The target was a DUF1398 domain-containing protein from Thiotrichales: MDQTLIQQVSNATLAGTMSFPEVVGHLLKAGVDFYYVDYLTRQKTFYHHTDESVTTTIHYVDLPSVPAQLDKVNLKAIILDSQVNHQTYEAFTRRAMQAGTVGYFAFLTGRRVVYWGRDGESHIEYFPD

The starting design was a 64-residue minibinder: DAAEKVKNMSLDELKDVLSKNPYAKEILERVEANGPKSDEELREKAAKIYEAFAEVFEELEKQQ

Backbone model:
Amino acid sequence: MDQTLIQQVSNATLAGTMSFPEVVGHLLKAGVDFYYVDYLTRQKTFYHHTDESVTTTIHYVDLPSVPAQLDKVNLKAIILDSQVNHQTYEAFTRRAMQAGTVGYFAFLTGRRVVYWGRDGESHIEYFPD
Amino acid sequence: DAAEKVKNMSLDELKDVLSKNPYAKEILERVEANGPKSDEELREKAAKIYEAFAEVFEELEKQQ
């Protein structure tokens, strides 16, 4: 498992210098099946198909509290806004947390992202064909 | 469906429909504020917003 590449991809994501399709391509090439972004612990964990894992940190400071409920309509709007406008990953992270998101799974081989909140509410975004 | 319908909508028609949903309106306003390169780029982004909110927009049309 290429820990240096995964750390570089994670750093580029946090800095807003790598697009999600580029991230997906690099991680799939490295053998990553899925990863989890945990906004509360400020960690990302990348899972290799051999069950090895790499954990990286989210270095943002003063992240907002996550409300009790997941506002799915607002979250969908935040995601769409990111797709049609340029938005830094930090700005997206803050807005997603304010909308009730505690974290998300990116299923690279499963081609979907699952965002979820404190009570297990979820919103699924599928990769484009 | 929404993908077929949006192909026949002008930019002005898209703007009018998107203005009826506060989330869609706000996103389109940000697209405009970012200074799209052309009316075609603006239309493409407006169409993407329409498709994402298609169920809401289709229901509004049934009321007309």

The site lay mainly along a target helix running from V73 to V84, with the adjoining loop residue N85. From binder helix 3, Y23 rested against target V73, N74 and A77, I27 against A77, L80 and D81, and V31 against V84. Binder R30 formed a salt bridge with D81, while N34 and the V31 backbone hydrogen-bonded to N85. From binder helix 4, K48, I49, A52 and F53 surrounded target L80, and K45 hydrogen-bonded to the backbone of V84.

Below, residues numbered up to 64 belong to the binder and higher numbers to the target. Each variant was made from the best design so far, termed the template. All structures, and all gains or losses in binding, were computed rather than measured.

Predicted engagement of the target by the Y23→R/K48→R variant waned. Y23 had covered V73, N74 and A77, and K48 had lain against L80, Q83 and V84, but the variant could not be placed reliably. Arginine may have been a poor replacement for an aromatic ring on a largely nonpolar patch, although the two substitutions were not separated.

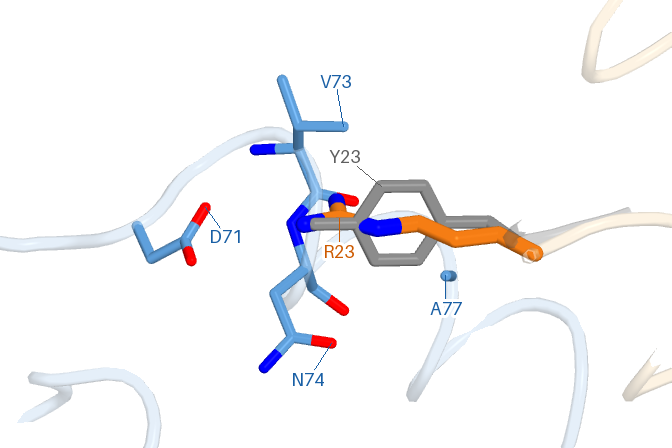
Y23→R beside target D71, V73, N74 and A77, with the old side chain in gray, the new one in orange and target residues in blue. Dashes in these pictures mark polar contacts in a single prediction; some don't hold up in repeat predictions, and the text doesn't count them.

In this binder, N21→M/R30→K boosted predicted binding. The loop residue N21 had made no steady contact, whereas methionine grazed V73. K30 kept the salt bridge to D81 and also packed against it, still near the like charge of R95. Elsewhere, F53 gained contact with K76 and V31 lost contact with V84. Either substitution could have been responsible, and both entered the template.

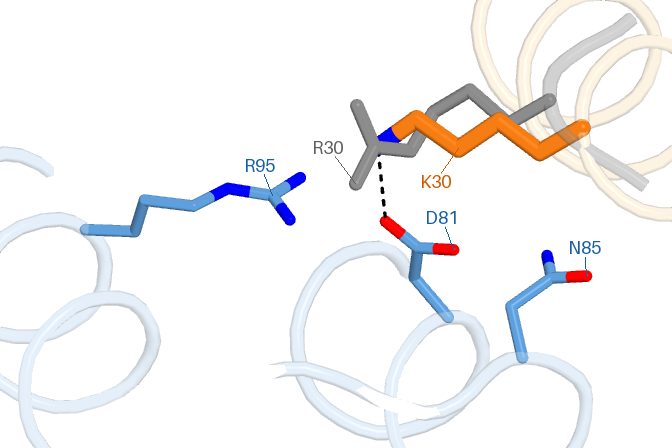
R30→K with target D81, N85 and R95.

The Y23→M/V31→I/I49→L substitutions greatly reduced predicted affinity for the target. The original residues had engaged the V73 patch, N85 and L80, respectively, and no dependable complex emerged for their replacements. All three new side chains were hydrophobic, suggesting that shape mattered as well as nonpolar character.

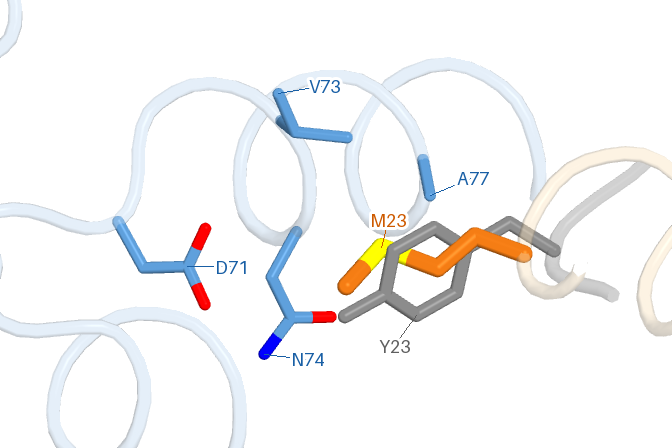
Y23→M with target D71, V73, N74 and A77.

Modelled engagement by the K30→N/I49→V variant fell sharply, and its binding mode was uncertain. Neutral asparagine could not reproduce the K30 salt bridge with D81, and valine offered less surface than isoleucine for covering L80. Either deficit may have contributed.

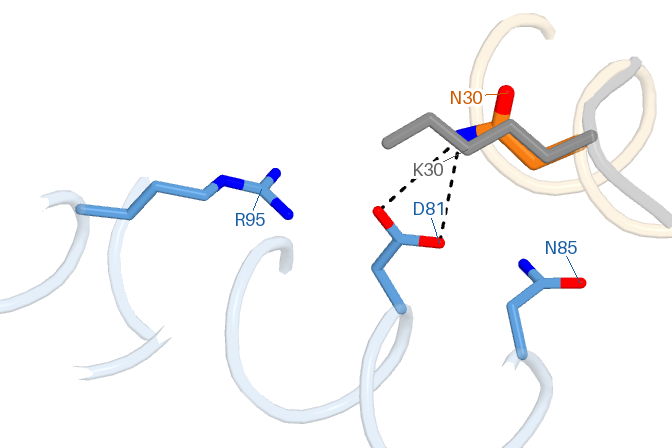
K30→N near target D81, N85 and R95.

Introducing Y23→W/I49→R strongly reduced predicted binding. With no trustworthy placement, the new contacts were unknown. Tryptophan would need more room over V73 and A77, and arginine would bring a charge to where I49 had met the hydrophobic L80.

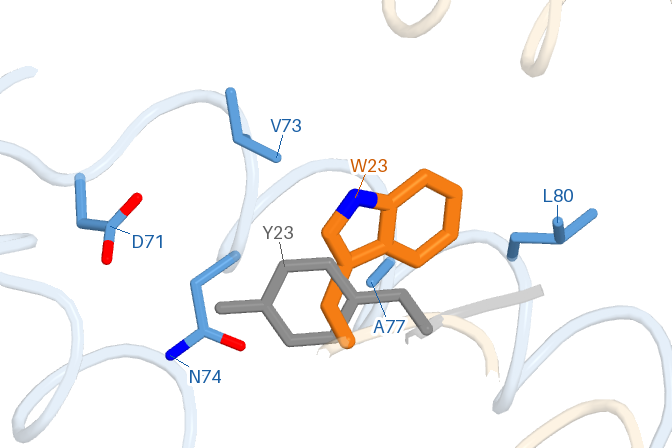
Y23→W with target D71, V73, N74, A77 and L80.

The I27→A/K45→F substitutions markedly lowered computed affinity and left the binder's orientation unresolved. In the template, I27 had spanned A77, L80, D81 and V84, and K45 had bonded to the V84 backbone. Alanine would probably leave a gap, and a phenyl ring could not donate that hydrogen bond.

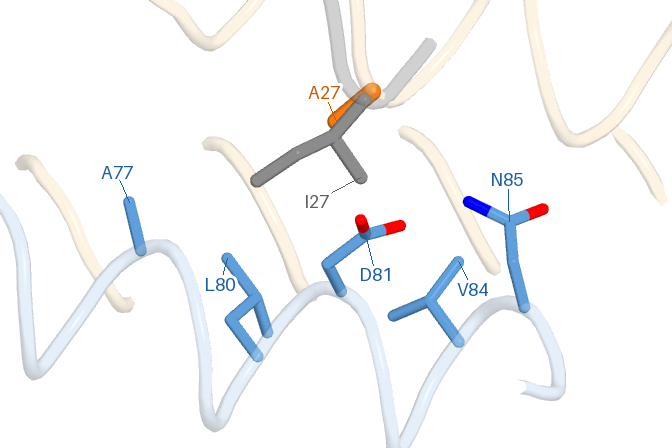
I27→A, laid onto the template's pose, with target A77, L80, D81, V84 and N85.

Predicted engagement by the I27→H/N34→P variant dropped steeply, with no reliable arrangement of the two proteins. Histidine introduced polarity where I27 had touched A77 and L80. Proline lacked the amide with which N34 had bonded to N85 and may also have distorted helix 3.

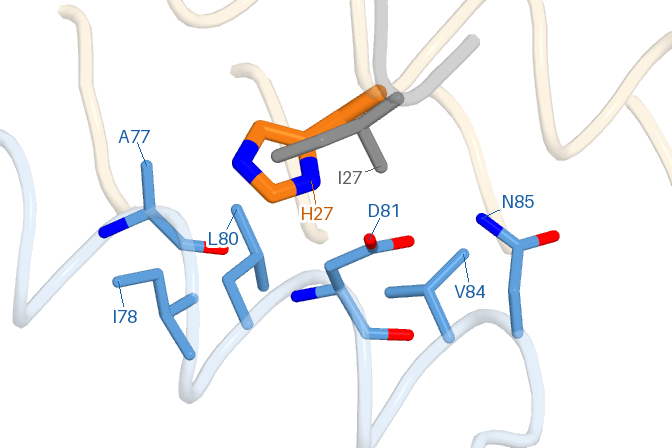
I27→H, superposed on the template's pose, with target A77, L80, D81, V84 and N85.

In this binder, I27→Y/K48→F greatly weakened modelled binding. Both original residues had lain against L80 and V84, and the variant found no convincing fit. Two rigid aromatic rings may have been too bulky for the space around those target side chains.

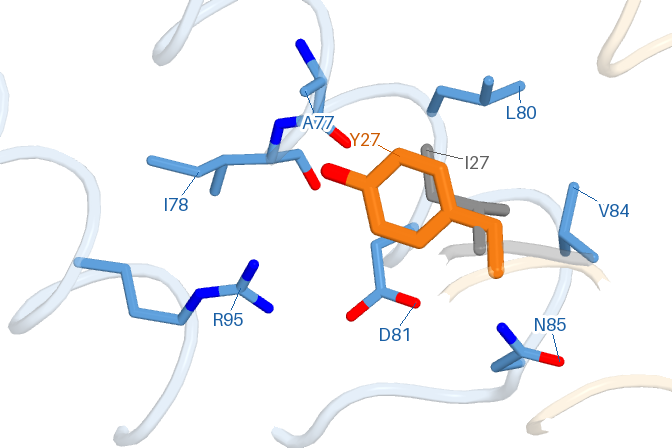
I27→Y among target A77, L80, D81, V84, N85 and R95.

The A3→K/M21→N substitutions reduced predicted affinity. K3, in helix 1, formed a salt bridge with D129 where alanine had made no lasting contact, while the return to N21 removed the light touch on V73. This was consistent with a contribution from M21, although a cost from K3 could not be excluded.

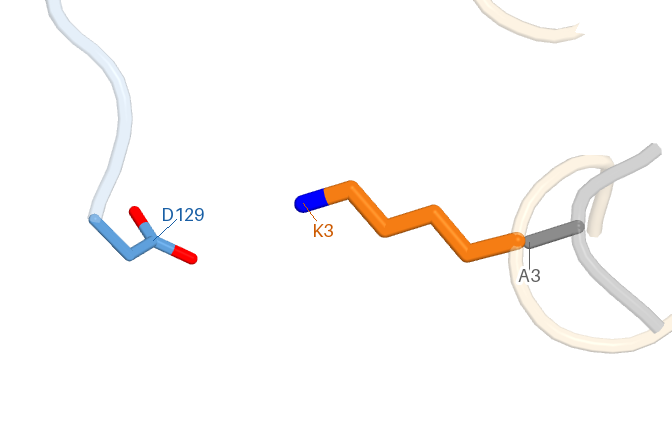
A3→K with target D129.

Computed engagement of the target by the V6→A/A52→V/V56→E variant intensified. V52 retained alanine's backbone hydrogen bond to K76 and its contact with L80, and added packing against K76. E56 formed a salt bridge with the same lysine, which V56 had not engaged, and V31 regained V84. Position 6 stayed off the interface. Fuller use of both the aliphatic stem and the charged tip of K76 was a plausible explanation, and all three substitutions were carried forward.

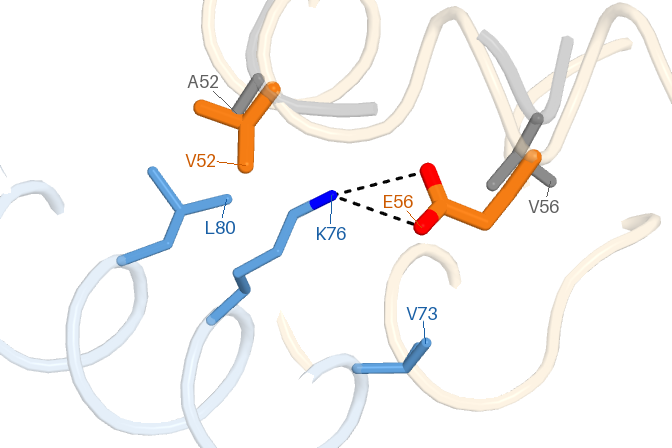
A52→V/V56→E with target V73, K76 and L80.

In the new template, K30→R/N34→I reduced predicted binding. Arginine preserved the salt bridge to D81, but I34 merely rested against N85 where asparagine had hydrogen-bonded. V31 also lost its bond to N85 and its contact with V84. Leaving the N85 amide without these partners may have been the cost, though arginine could have shared in it.

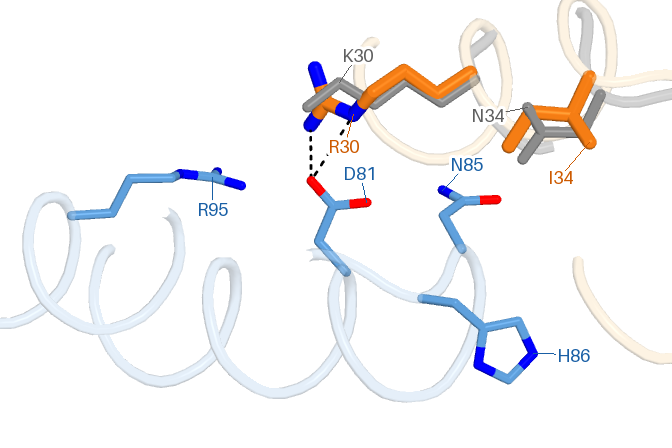
K30→R/N34→I with target D81, N85, H86 and R95.

The Y23→F/K30→Q substitutions greatly diminished expected affinity. Phenylalanine touched the same residues as tyrosine, V73, N74 and A77, whereas glutamine gave up the D81 salt bridge and lay against N85. The contacts pointed to the lost charge pair, but a role for the tyrosine hydroxyl remained possible.

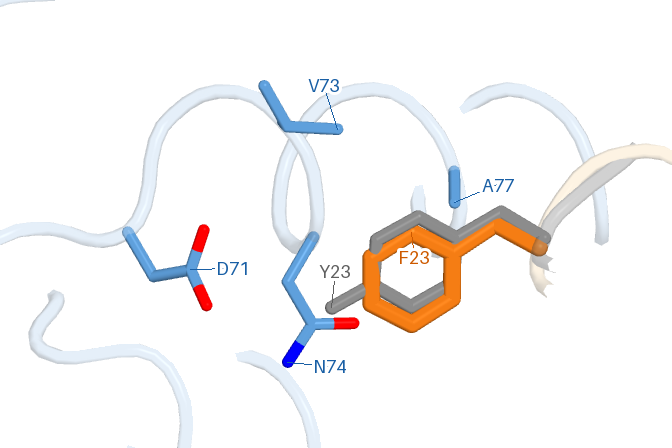
Y23→F beside target D71, V73, N74 and A77.

Predicted engagement by the D1→S/L18→A variant strengthened. Neither the N-terminal residue nor position 18, in helix 2, made steady contact with the target before or after, so the contacts did not explain the gain. This variant became the template.

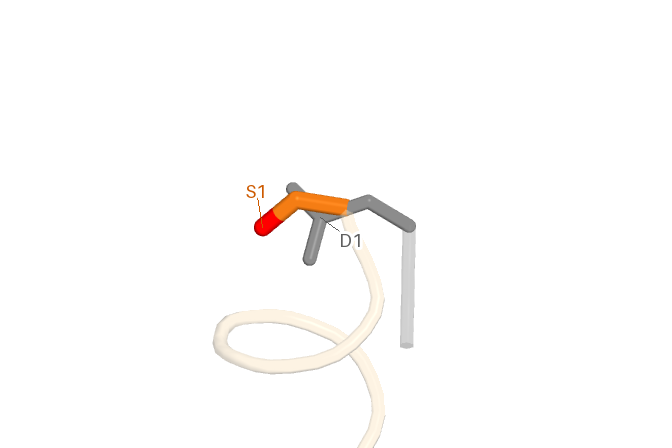
D1→S, with no target residue close enough to be drawn.

In this binder, I27→Y/V52→Y severely reduced computed binding, and no well-defined complex was obtained. I27 had fitted against A77, L80 and D81, and V52 against K76 and L80. Large rings in place of these compact side chains may have held both binder helices away from the target.

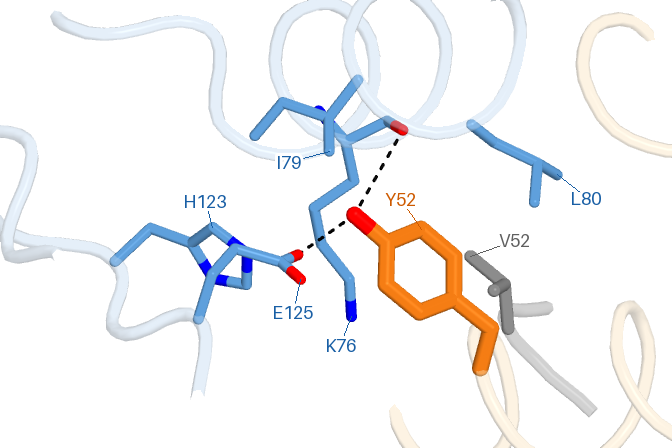
V52→Y with target K76, I79, L80, H123 and E125.

The I27→T/K30→I/V52→A substitutions sharply lowered predicted affinity. The smaller T27 kept L80 but lost A77, D81 and the backbone bond to N85. I30 touched N85 instead of pairing with D81, A52 no longer packed against K76, and K48 shifted from L80 to V84. The decline probably reflected some combination of thinner packing and the missing salt bridge.

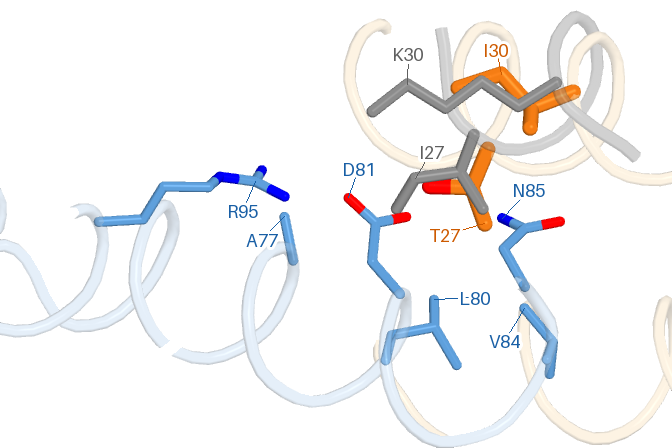
I27→T/K30→I with target A77, L80, D81, V84, N85 and R95.

Modelled engagement by the V31→L/I49→A variant waned greatly. L31 kept valine's contacts with V84 and N85, but A49 scarcely reached L80. The hydrogen bonds from N34 to N85 and from K45 to V84 also disappeared. New contacts of I27 with V84 and K48 with Q83 apparently did not compensate.

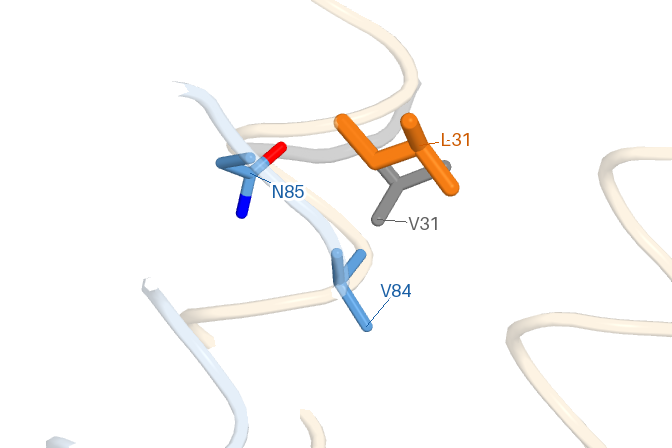
V31→L with target V84 and N85.

Introducing K45→L/E56→T strongly reduced predicted binding, and the binder could not be positioned with confidence. Leucine could not supply the side-chain hydrogen bond to V84, nor threonine the salt bridge to K76. Helix 4 had thus presumably lost a polar anchor on each side of its hydrophobic contacts.

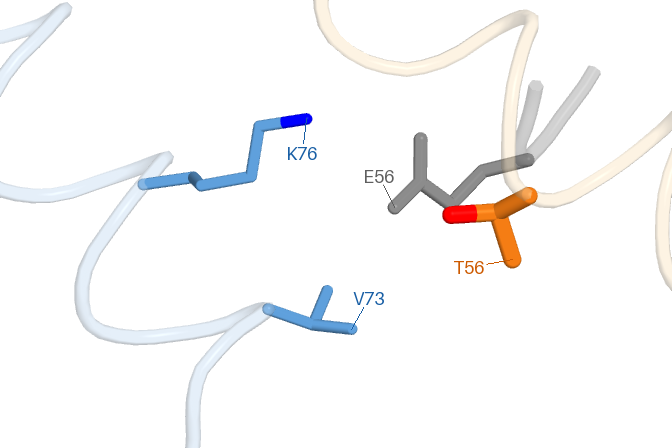
E56→T near target V73 and K76.

The Y23→D/N34→S/F53→L substitutions greatly reduced computed affinity. Of tyrosine's partners, D23 retained only A77. S34 no longer bonded to N85, and L53 kept L80 but lost K76 and A77. Each replacement was smaller, suggesting that reduced coverage of the site underlay the loss.

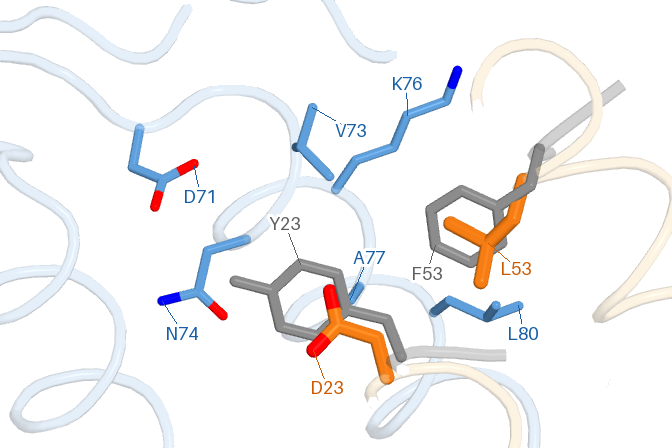
Y23→D/F53→L with target V73, N74, K76, A77 and L80.

Predicted engagement by the E26→D/I27→R/V31→I variant declined steeply. Position 26 remained out of contact. R27 still lay against A77, L80 and D81 and formed a salt bridge with D81, but it approached the positive R95, and K30 lost its own bridge. Positions 27 and 31 both lost their backbone bonds to N85. Arginine therefore seemed to displace an existing charge pair while bringing charge into a mostly nonpolar contact.

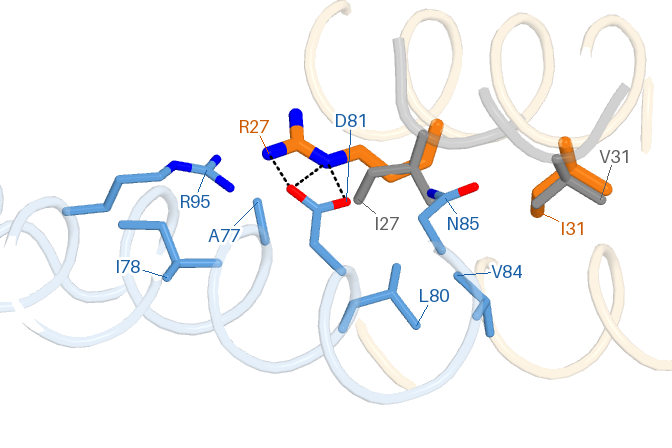
I27→R/V31→I with target A77, L80, D81, V84, N85 and R95.

The best design overall carried D1→S/V6→A/L18→A/N21→M/R30→K/A52→V/V56→E. It was predicted to bind far better than the starting design, and its interface was modelled with confidence.

Its sequence was: SAAEKAKNMSLDELKDVASKMPYAKEILEKVEANGPKSDEELREKAAKIYEVFAEEFEELEKQQ

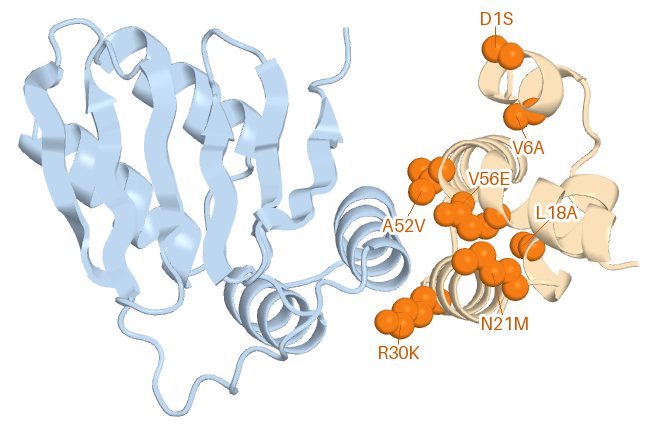
The whole final complex, with the target in pale blue, the binder in pale orange and side chains that differ from the start as orange spheres.

Taken together, the predictions favored a closely fitted hydrophobic surface around target A77, L80 and V84. Binder I27, V31, I49 and V52 supplied compact branched side chains, supported by the ring of F53 and the long chain of K48, while Y23 covered V73, N74 and A77. Around this surface they favored matched polar partners: lysine at 30 for D81, glutamate at 56 for K76, asparagine at 34 for N85, and lysine at 45 for the V84 backbone. S1, A6, A18 and M21 accompanied predicted gains but had little or no contact with the target.

The predictions disfavored variants that shrank I27 or I49 or made either one charged, placed aromatic rings at 27, 45, 48 or 52, replaced Y23, or removed the flanking salt bridges and hydrogen bonds. A new salt bridge did not by itself ensure a gain. Because every variant combined substitutions, these preferences were inferred from recurring patterns and not established one position at a time.